# Side-chain substitutions at a nanobody interface with a carboxymuconolactone decarboxylase-like protein

A helical tyrosine of the target lay at the heart of this site, offering the nanobody's CDR3 loop both a ring to rest against and hydrogen bonds to its backbone. The target was a carboxymuconolactone decarboxylase-like domain-containing protein from Bacillota. All structures and outcomes were computed, and none was confirmed by experiment.

Target: MNRESHTTTEQHLGRYKKGVGTYEEKMPAFSRTYNEFTDQCFKDGALSKKQKHLMALGMSVYAQDEYCIIYHTKGCVDHGASEEELLETIAVATAFGSGAAFSQGATLVQEAFGEFAKELQ

Starting nanobody: QLQLVESGGGLVQPGGSLRLSCEASGFTISDDIMGWYRQAPGKQRELVAFIRPAGSANYADSVKGRFTISRDNAKNTVYLQMNSLRPEDTAIYYCAAERLRILSYEEYWGKGTPVTVSS

Backbone model:
């Protein structure tokens, strides 16, 4: 019976936001330092922010880290990545991670993309 | 100090227009989802519009076709153009910035600017 439910993507994103917010409140210097470090990793340079999020998405799929998959799928959409770009990223990750990477890409990534992208207009 | 400062609110006749501005200081908005929210007396705060870093926007059904959100990253400012205003648009309008980072979730809110639509 599916009367009303949040999607897996919404549940993961909500838990992630709450978890990192709580950790930051308790460990502000650590969180600030780590976020400054990752800001340097993802700022525009020879590769755009979009391209960096696509790279990180592929690594997240390979690593089987569902929270990072959600995080970087959102980053991809926020920075204008197309569905085709995400599908090719999944394909590259699958070359390294075989069926394990593909199943994450085929399910969680595609679901998250559809949800984040459909917020247009 | 990190701030969002709204301006451009006021009293306007039904059918009129207003342009709200929100300037950020102490941080750069270029990577943030920027949004406008509103809260009428006795009601819950509701999303009016948001705009992604890449420029795509989303609108509440009640304002589609009448309101336009835009951003000017060079001026560190987000705008809400409100056309064809109705009495039910009367509210305090808040600018907000949302940034989800690997080890933080950051929300910044302005103090709000009042908008009154009445004869």
């Amino acid at each position: 019976m599916n009367r009303e439910s949040h999607t897996t993507t919404e549940q993961h994103l909500g838990r992630y936001k709450k978890g990192v917010g709580t950790y930051e409140e308790k460990m502000p210097a650590f969180s600030r330092t780590y976020n400054e470090f990752t800001d340097q990793c993802f700022k525009d340079g020879a590769l755009s922010k979009k391209q960096k999020h696509l790279m990180a998405l592929g690594m997240s799929v390979y690593a089987q880290d569902e929270y990072c998959i959600i995080y970087h799928t959102k980053g991809c959409v926020d920075h204008g990545a197309s569905e085709e770009e995400l599908l090719e990223t999944i394909a590259v990750a699958t070359a390294f991670g075989s069926g394990a990477a593909f199943s994450q890409g085929a399910t969680l990534v595609q679901e998250a993309f559809g949800e984040f992208a459909k917020e247009l207009q | 100090q990190l701030q969002l400062v709204e301006s451009g609110g006021g009293l306007v006749q039904p059918g009129g227009s207003l342009r709200l501005s929100c300037e950020a200081s102490g941080f750069t908005i270029s990577d943030d989802i920027m949004g406008w929210y509103r809260q009428a007396p006795g009601k819950q705060r509701e999303l009016v519009a948001f705009i992604r870093p890449a420029g795509s926007a989303n609108y509440a059904d009640s304002v589609k076709g009448r309101f336009t959100i835009s951003r000017d990253n060079a001026k560190n400012t987000v705008y809400l153009q409100m056309n064809s205003l109705r009495p039910e648009d009367t509210a305090i309008y808040y600018c907000a910035a949302e940034r989800l980072r690997i080890l933080s979730y950051e929300e910044y809110w302005g103090k709000g600017t009042p908008v009154t639509v009445s004869s």

Numbering is sequential along each chain and follows no antibody scheme. Initially, CDR3 lay against that tyrosine, Tyr71, and target Tyr16, Tyr34 and Asn35, while CDR1 and CDR2 met the region around target Asp78 and Glu119. Each variant was made from, and compared with, the best design so far, termed the incumbent. Substituted residues always belong to the binder.

## 1. Positions 53 and 104

The first variant carried arginine in place of Pro53, which touched target Asp78 and His79, and phenylalanine in place of Ser104, which met Glu24 and hydrogen-bonded to Asn35. It underperformed in silico. The binder could not be placed reliably, leaving the cause unknown.

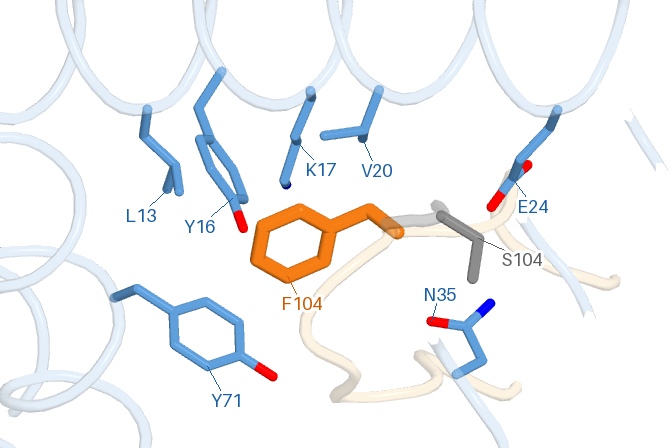
Phenylalanine (orange) in place of Ser104 (gray), with target residues including Glu24 and Asn35 in blue. These views use one predicted model apiece and draw its polar contacts as dashes; only those that persist from model to model count as bonds in the text.

## 2. Positions 33 and 101

Glutamate was tried in place of Ile33, which rested on target Asp78, with glycine in place of Arg101, which contacted Asn35 and paired with Asp39. Predicted binding was essentially unchanged, and the incumbent stayed. Glu33 formed salt bridges with target Arg3 and Lys74, perhaps offsetting repulsion from Asp78 and the lost arginine contacts.

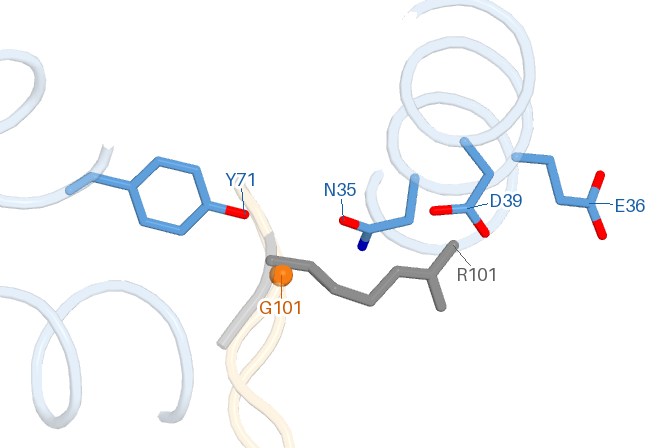
Glycine in place of Arg101, near target Asn35 and Asp39.

## 3. Position 103

Methionine stood in place of Leu103, which lay against target Phe30, Ser31 and Tyr34. This was a better predicted binder and became the incumbent. Met103 kept those neighbours and added target Tyr23, suggesting that a longer, flexible chain filled the aromatic pocket more fully.

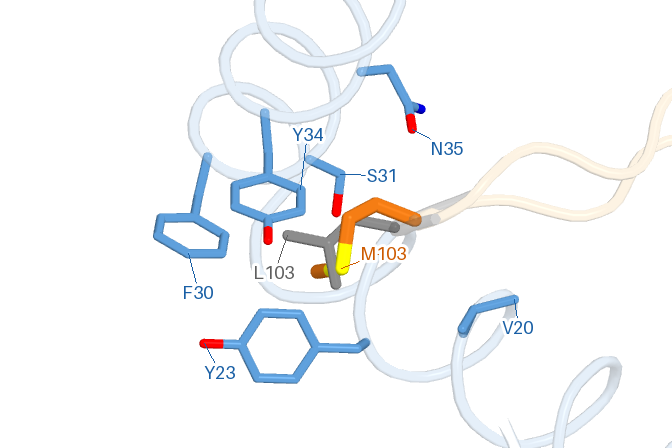
Methionine in place of Leu103, among target Tyr23, Phe30 and Tyr34.

## 4. Positions 33 and 100

Arginine in place of Ile33, beside target Asp78, accompanied phenylalanine in place of Leu100, which touched Tyr16, Tyr71 and Lys74. The variant outperformed the incumbent in silico, and both substitutions were kept. Arg33 made salt bridges with target Asp78 and Glu119, while Phe100 additionally reached Leu13 and Lys17. Charge pairing, broader packing or both could have helped.

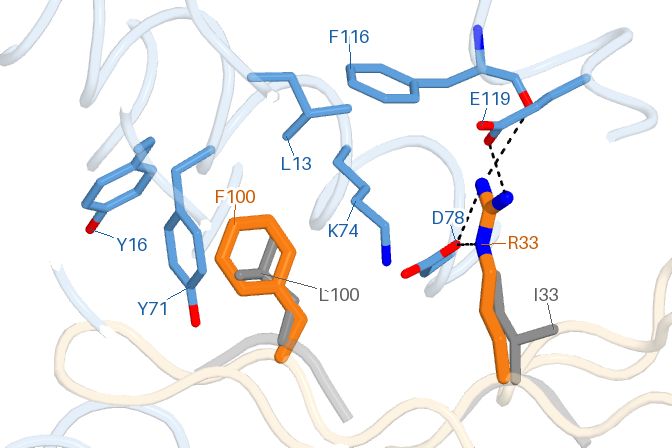
Phenylalanine in place of Leu100 and arginine in place of Ile33, with target Tyr71, Asp78 and Glu119.

## 5. Positions 52 and 58

Tyrosine was introduced in place of both Arg52 and Asn58. The arginine had touched target Val77 and Asp78 and hydrogen-bonded to the backbone of Phe116 and Ala117, while the asparagine met Leu120. A poorer predicted binder resulted. Tyr52 lacked the Ala117 bond, Tyr58 shifted to target Glu119, and binder Arg33 lost Asp78, any of which might have mattered.

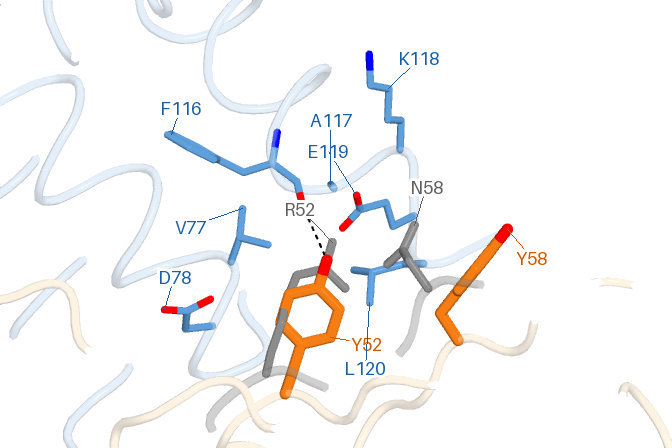
Tyrosines in place of Arg52 and Asn58, near target Phe116, Glu119 and Leu120.

## 6. Position 103

Phenylalanine was tested in place of Met103, which nestled among target Tyr23, Phe30, Ser31 and Tyr34. It underperformed in silico. Of those neighbours the ring retained only Tyr34, so its rigid shape probably suited the pocket less well.

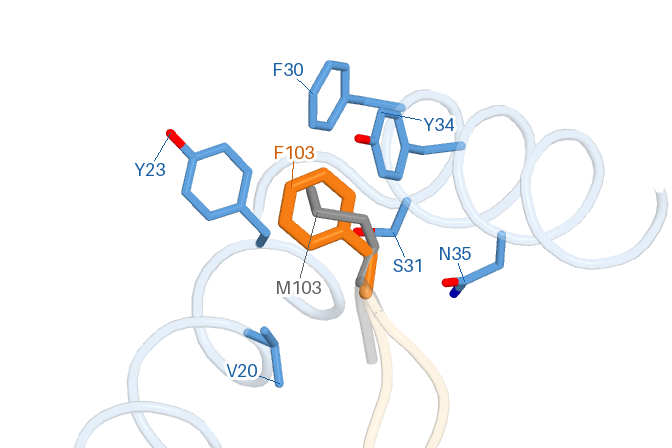
Phenylalanine in place of Met103, with target Phe30 and Tyr34.

## 7. Positions 33 and 103

This variant restored isoleucine in place of Arg33, the partner of target Asp78 and Glu119, and leucine in place of Met103, which reached Tyr23. It was a poorer predicted binder. Those salt bridges and the Tyr23 contact disappeared, consistent with their proposed value, although the two effects could not be separated.

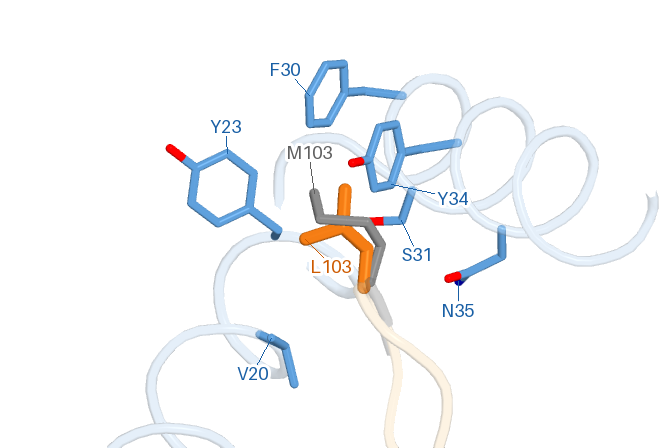
Leucine in place of Met103, with target Tyr23 and Phe30.

## 8. Positions 102 and 104

Valine in place of Ile102, which lay on target Tyr34, Thr38 and Tyr71, was combined with threonine in place of Ser104, beside Glu24 and Asn35. The pair underperformed in silico. Both residues kept their partners, and Thr104 added a hydrogen bond to Glu24, so their contacts did not explain the decline.

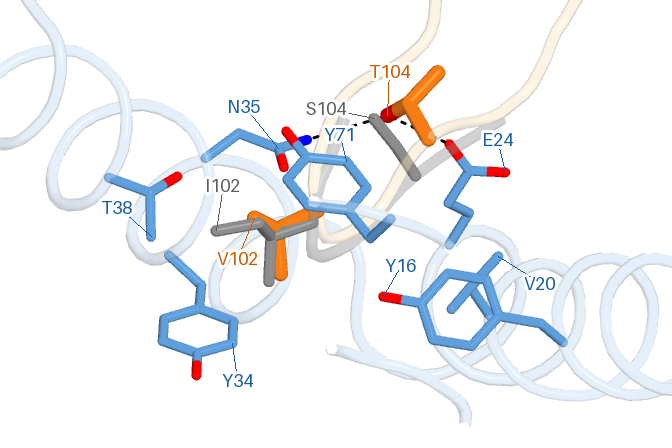
Valine in place of Ile102 and threonine in place of Ser104, near target Glu24, Tyr34 and Tyr71.

## 9. Position 58

Phenylalanine alone was put in place of Asn58, a neighbour of target Leu120. The result was a poorer predicted binder. Like tyrosine earlier, the ring settled on target Glu119. Binder Leu47 and Phe50 lost touch with Leu120, suggesting that bulk here disturbed the target's C-terminal tail.

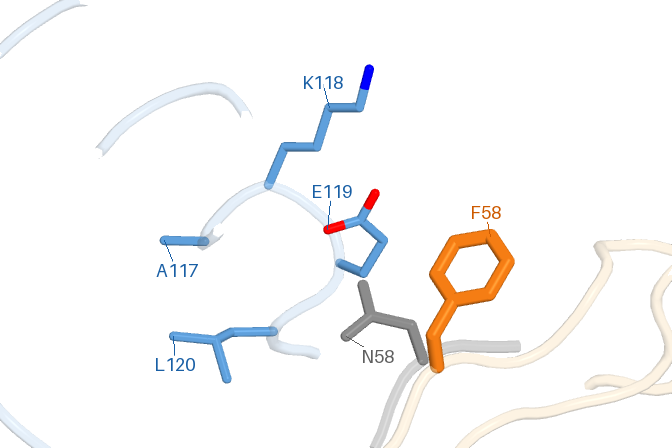
Phenylalanine in place of Asn58, beside target Glu119 and Leu120.

## 10. Positions 52 and 106

Glutamate in place of Arg52, which held the target backbone at Phe116 and Ala117, came with tyrosine in place of Glu106, which sat against the like-charged Glu24. This variant underperformed severely in silico, and no dependable arrangement emerged. Glutamate could not donate arginine's hydrogen bonds and may have been repelled by target Asp78, though the tyrosine's share was unknown.

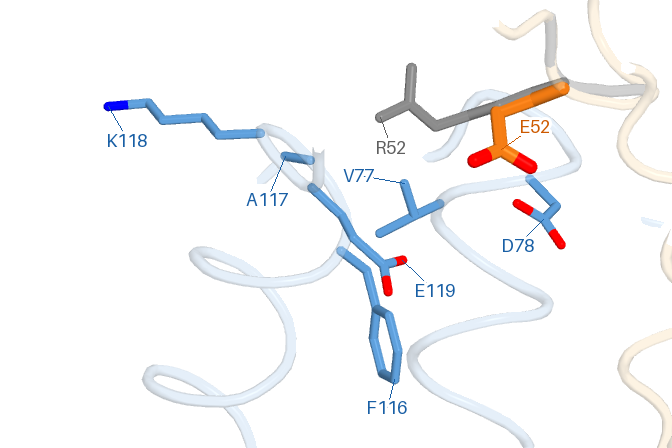
Glutamate in place of Arg52, laid onto the earlier design's pose near target Asp78 and Phe116.

## 11. Positions 33 and 104

Glutamine stood in place of Arg33, which paired with target Asp78 and Glu119, and arginine in place of Ser104, which bonded to Asn35. Together they gave a poorer predicted binder. Gln33 only grazed the target, and Arg104 exchanged the Asn35 bond for a salt bridge with Glu24, apparently too little compensation.

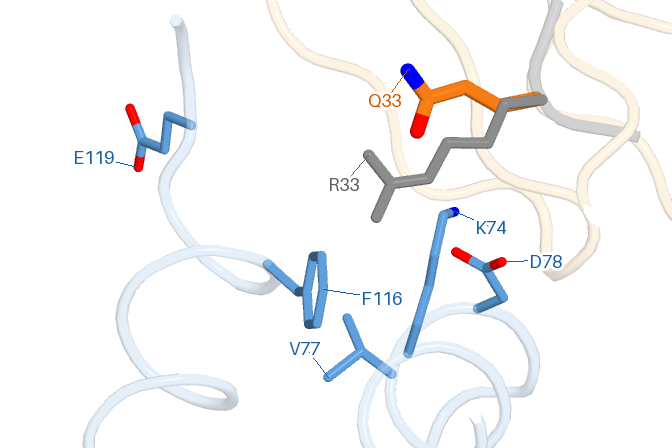
Glutamine in place of Arg33, with target Lys74, Asp78 and Glu119.

## 12. Positions 102 and 105

Phenylalanine was introduced in place of both Ile102, which touched target Tyr34, Thr38 and Tyr71, and Tyr105, which leaned on Lys17. The variant outperformed the incumbent in silico and succeeded it. Phe102 traded Thr38 for target Cys68, while Phe105 added Tyr16 and Val20. Farther away, binder Asn58 gained hydrogen bonds to target Ala117, Glu119 and Gln121, although binder Arg33 lost Asp78. Fuller hydrophobic packing plausibly helped, but neither substitution was tested alone.

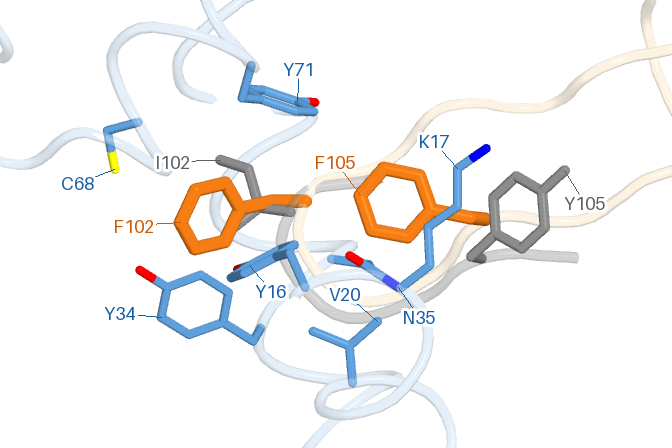
Phenylalanines in place of Ile102 and Tyr105, among target Tyr16, Val20, Cys68 and Tyr71.

## 13. Positions 52 and 53

Methionine in place of Arg52, the hydrogen-bond donor to target Phe116 and Ala117, accompanied leucine in place of Pro53, which rested on Asp78 and His79. This was a far poorer predicted binder. Met52 touched only Asp78, Leu53 found no stable partner, and binder Ala54 lost its backbone bond to Asp78, suggesting that CDR2 had loosened.

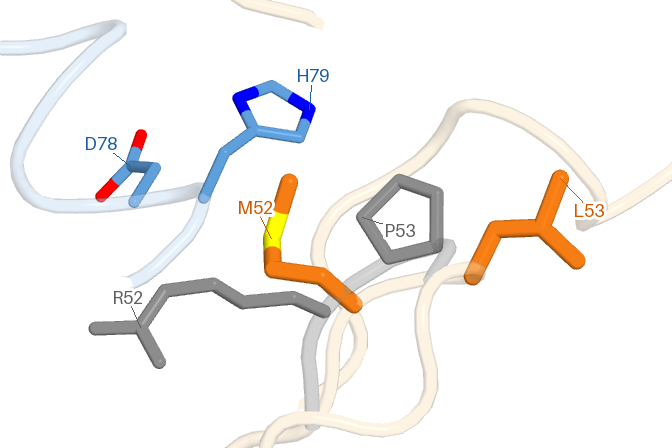
Methionine in place of Arg52 and leucine in place of Pro53, near target Asp78 and His79, with the old binder laid onto the new pose.

## 14. Position 101

Tyrosine was tried in place of Arg101, which touched target Asn35 and formed a salt bridge with Asp39. It underperformed by a wide margin in silico. Tyr101 retained only Asn35, and binder Asn58 lost its hydrogen bonds to the target's tail. Since glycine had been tolerated in variant 2, albeit with a second substitution and an earlier incumbent, the ring's bulk may have mattered beyond the lost charge.

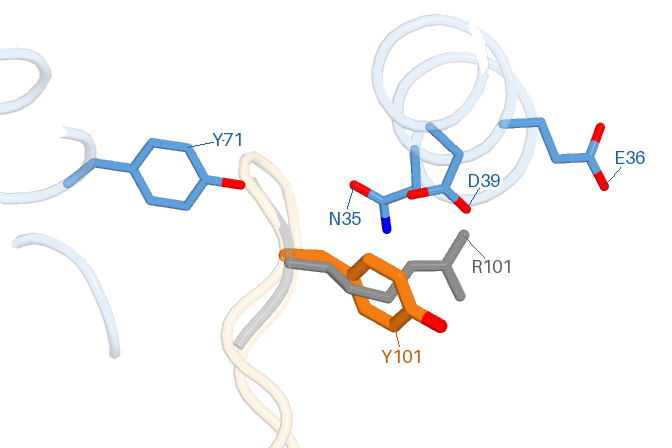
Tyrosine in place of Arg101, near target Asn35 and Asp39.

## 15. Positions 100 and 104

Leucine in place of Phe100, then touching target Leu13, Tyr71 and Lys74, was paired with threonine in place of Ser104, beside Glu24 and Asn35. The variant roughly matched the incumbent in silico and was not adopted. Leu100 kept only Lys74, while Thr104 again bonded to Glu24. Either both changes were minor or they cancelled.

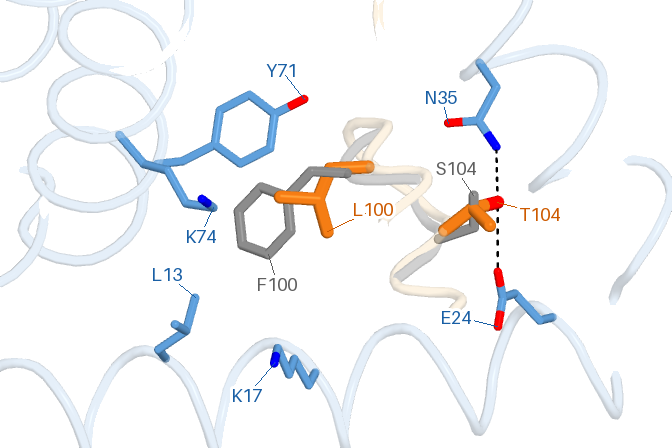
Leucine in place of Phe100 and threonine in place of Ser104, with target Glu24, Tyr71 and Lys74.

## 16. Positions 100 and 104

Tyrosine stood in place of Phe100, which lay on target Leu13, Tyr71 and Lys74, and phenylalanine in place of Ser104, the partner of Asn35. The combination underperformed in silico. Tyr100 met target Lys74 and Gly75, while Phe104 moved to Val20 and Tyr34 without the Asn35 bond. The larger residues may have displaced CDR3.

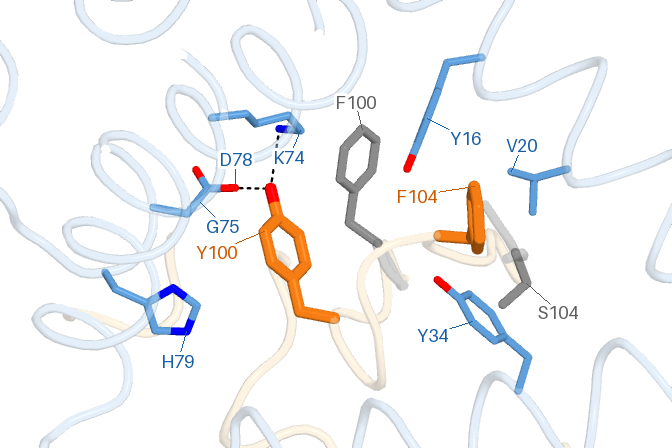
Tyrosine in place of Phe100 and phenylalanine in place of Ser104, near target Val20, Tyr34 and Lys74.

## 17. Positions 100 and 103

Leucine in place of Phe100, which reached target Leu13, joined phenylalanine in place of Met103, which occupied the pocket around Tyr23 and Phe30. A poorer predicted binder emerged. Leu100 lost Leu13, yet Phe103 kept methionine's neighbours and added target Val20. Variants 6 and 15 pointed to the ring at 103 as the likelier cause, although its contacts here did not show why.

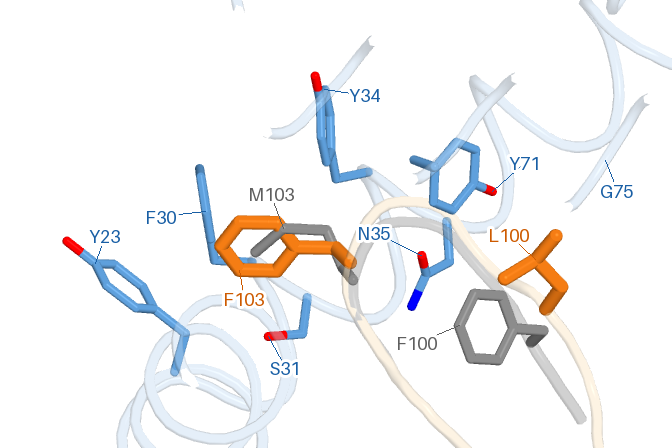
Phenylalanine in place of Met103 and leucine in place of Phe100, with target Tyr23, Phe30 and Tyr71.

## 18. Positions 52 and 59

Valine was put in place of Arg52, which bonded to target Phe116 and Ala117, and leucine in place of Tyr59, which merely brushed Leu120. In silico, the variant underperformed heavily. Val52 touched target Asp78 and Leu120 without hydrogen bonding, and Leu59 made no lasting contact. Arginine's loss was the likelier cause, given Tyr59's marginal position.

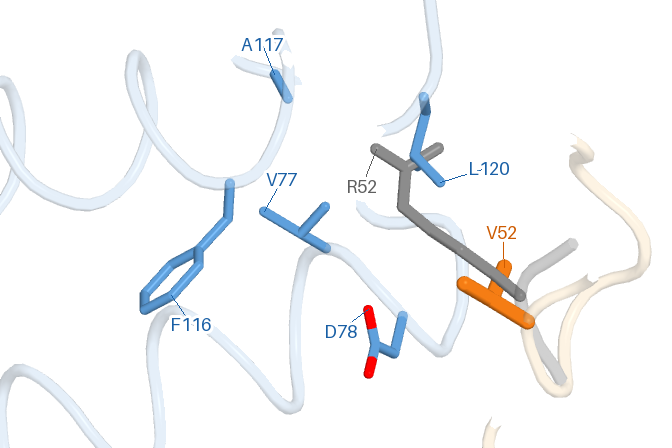
Valine in place of Arg52, near target Asp78, Phe116 and Leu120.

## 19. Positions 50 and 52

Lysine in place of Phe50, which lay against target Glu119 and Leu120, accompanied leucine in place of Arg52, which spanned Val77, Asp78, Phe116 and Ala117. This was a much poorer predicted binder. Lys50 scarcely reached Glu119, Leu52 met only Leu120, and binder Asn58 lost its hydrogen bonds, suggesting that the target's tail had slipped.

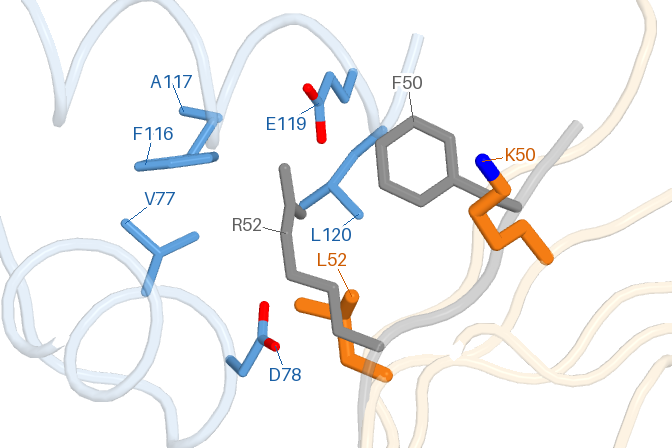
Leucine in place of Arg52 and lysine in place of Phe50, with target Phe116, Glu119 and Leu120.

## What the predictions favored

Variant 12 was the best design overall, carrying Arg33, Phe100, Phe102, Met103 and Phe105. It was a far better predicted binder than the starting nanobody, with an interface modelled at moderate confidence.

Final nanobody: QLQLVESGGGLVQPGGSLRLSCEASGFTISDDRMGWYRQAPGKQRELVAFIRPAGSANYADSVKGRFTISRDNAKNTVYLQMNSLRPEDTAIYYCAAERFRFMSFEEYWGKGTPVTVSS

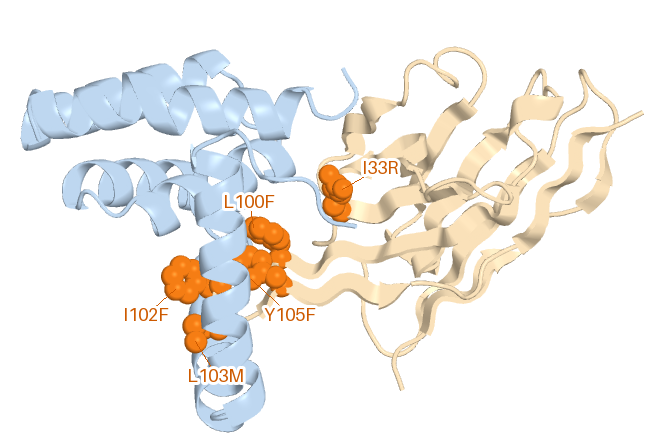
The final complex, with the target pale blue, the binder pale orange and the side chains that differ from the start as orange spheres.

The predictions favored a hydrophobic CDR3 against the target's aromatic helices. Flexible methionine at 103, reaching target Tyr23, was the only gain isolated by a single substitution. Phenylalanines at 102 and 105 helped as a pair, whereas the need for one at 100 was less certain. Between these residues, the preferred design kept Arg101 opposite target Asp39 and a small hydroxyl side chain at 104 bonding to Asn35.

At the other patch, the predictions favored Arg52 bonding to the target backbone at Phe116 and Ala117. Every variant lacking it underperformed, though each carried a second substitution. Binder Pro53 and Ala54 rested at target Asp78 and His79, while binder Arg33, Phe50 and Asn58 supplied charge, packing and hydrogen bonds to the tail. The changes to avoid, on this computed evidence, were replacing Arg52 or Pro53 and placing aromatic rings at 58, 101, 103 or, less certainly, 104.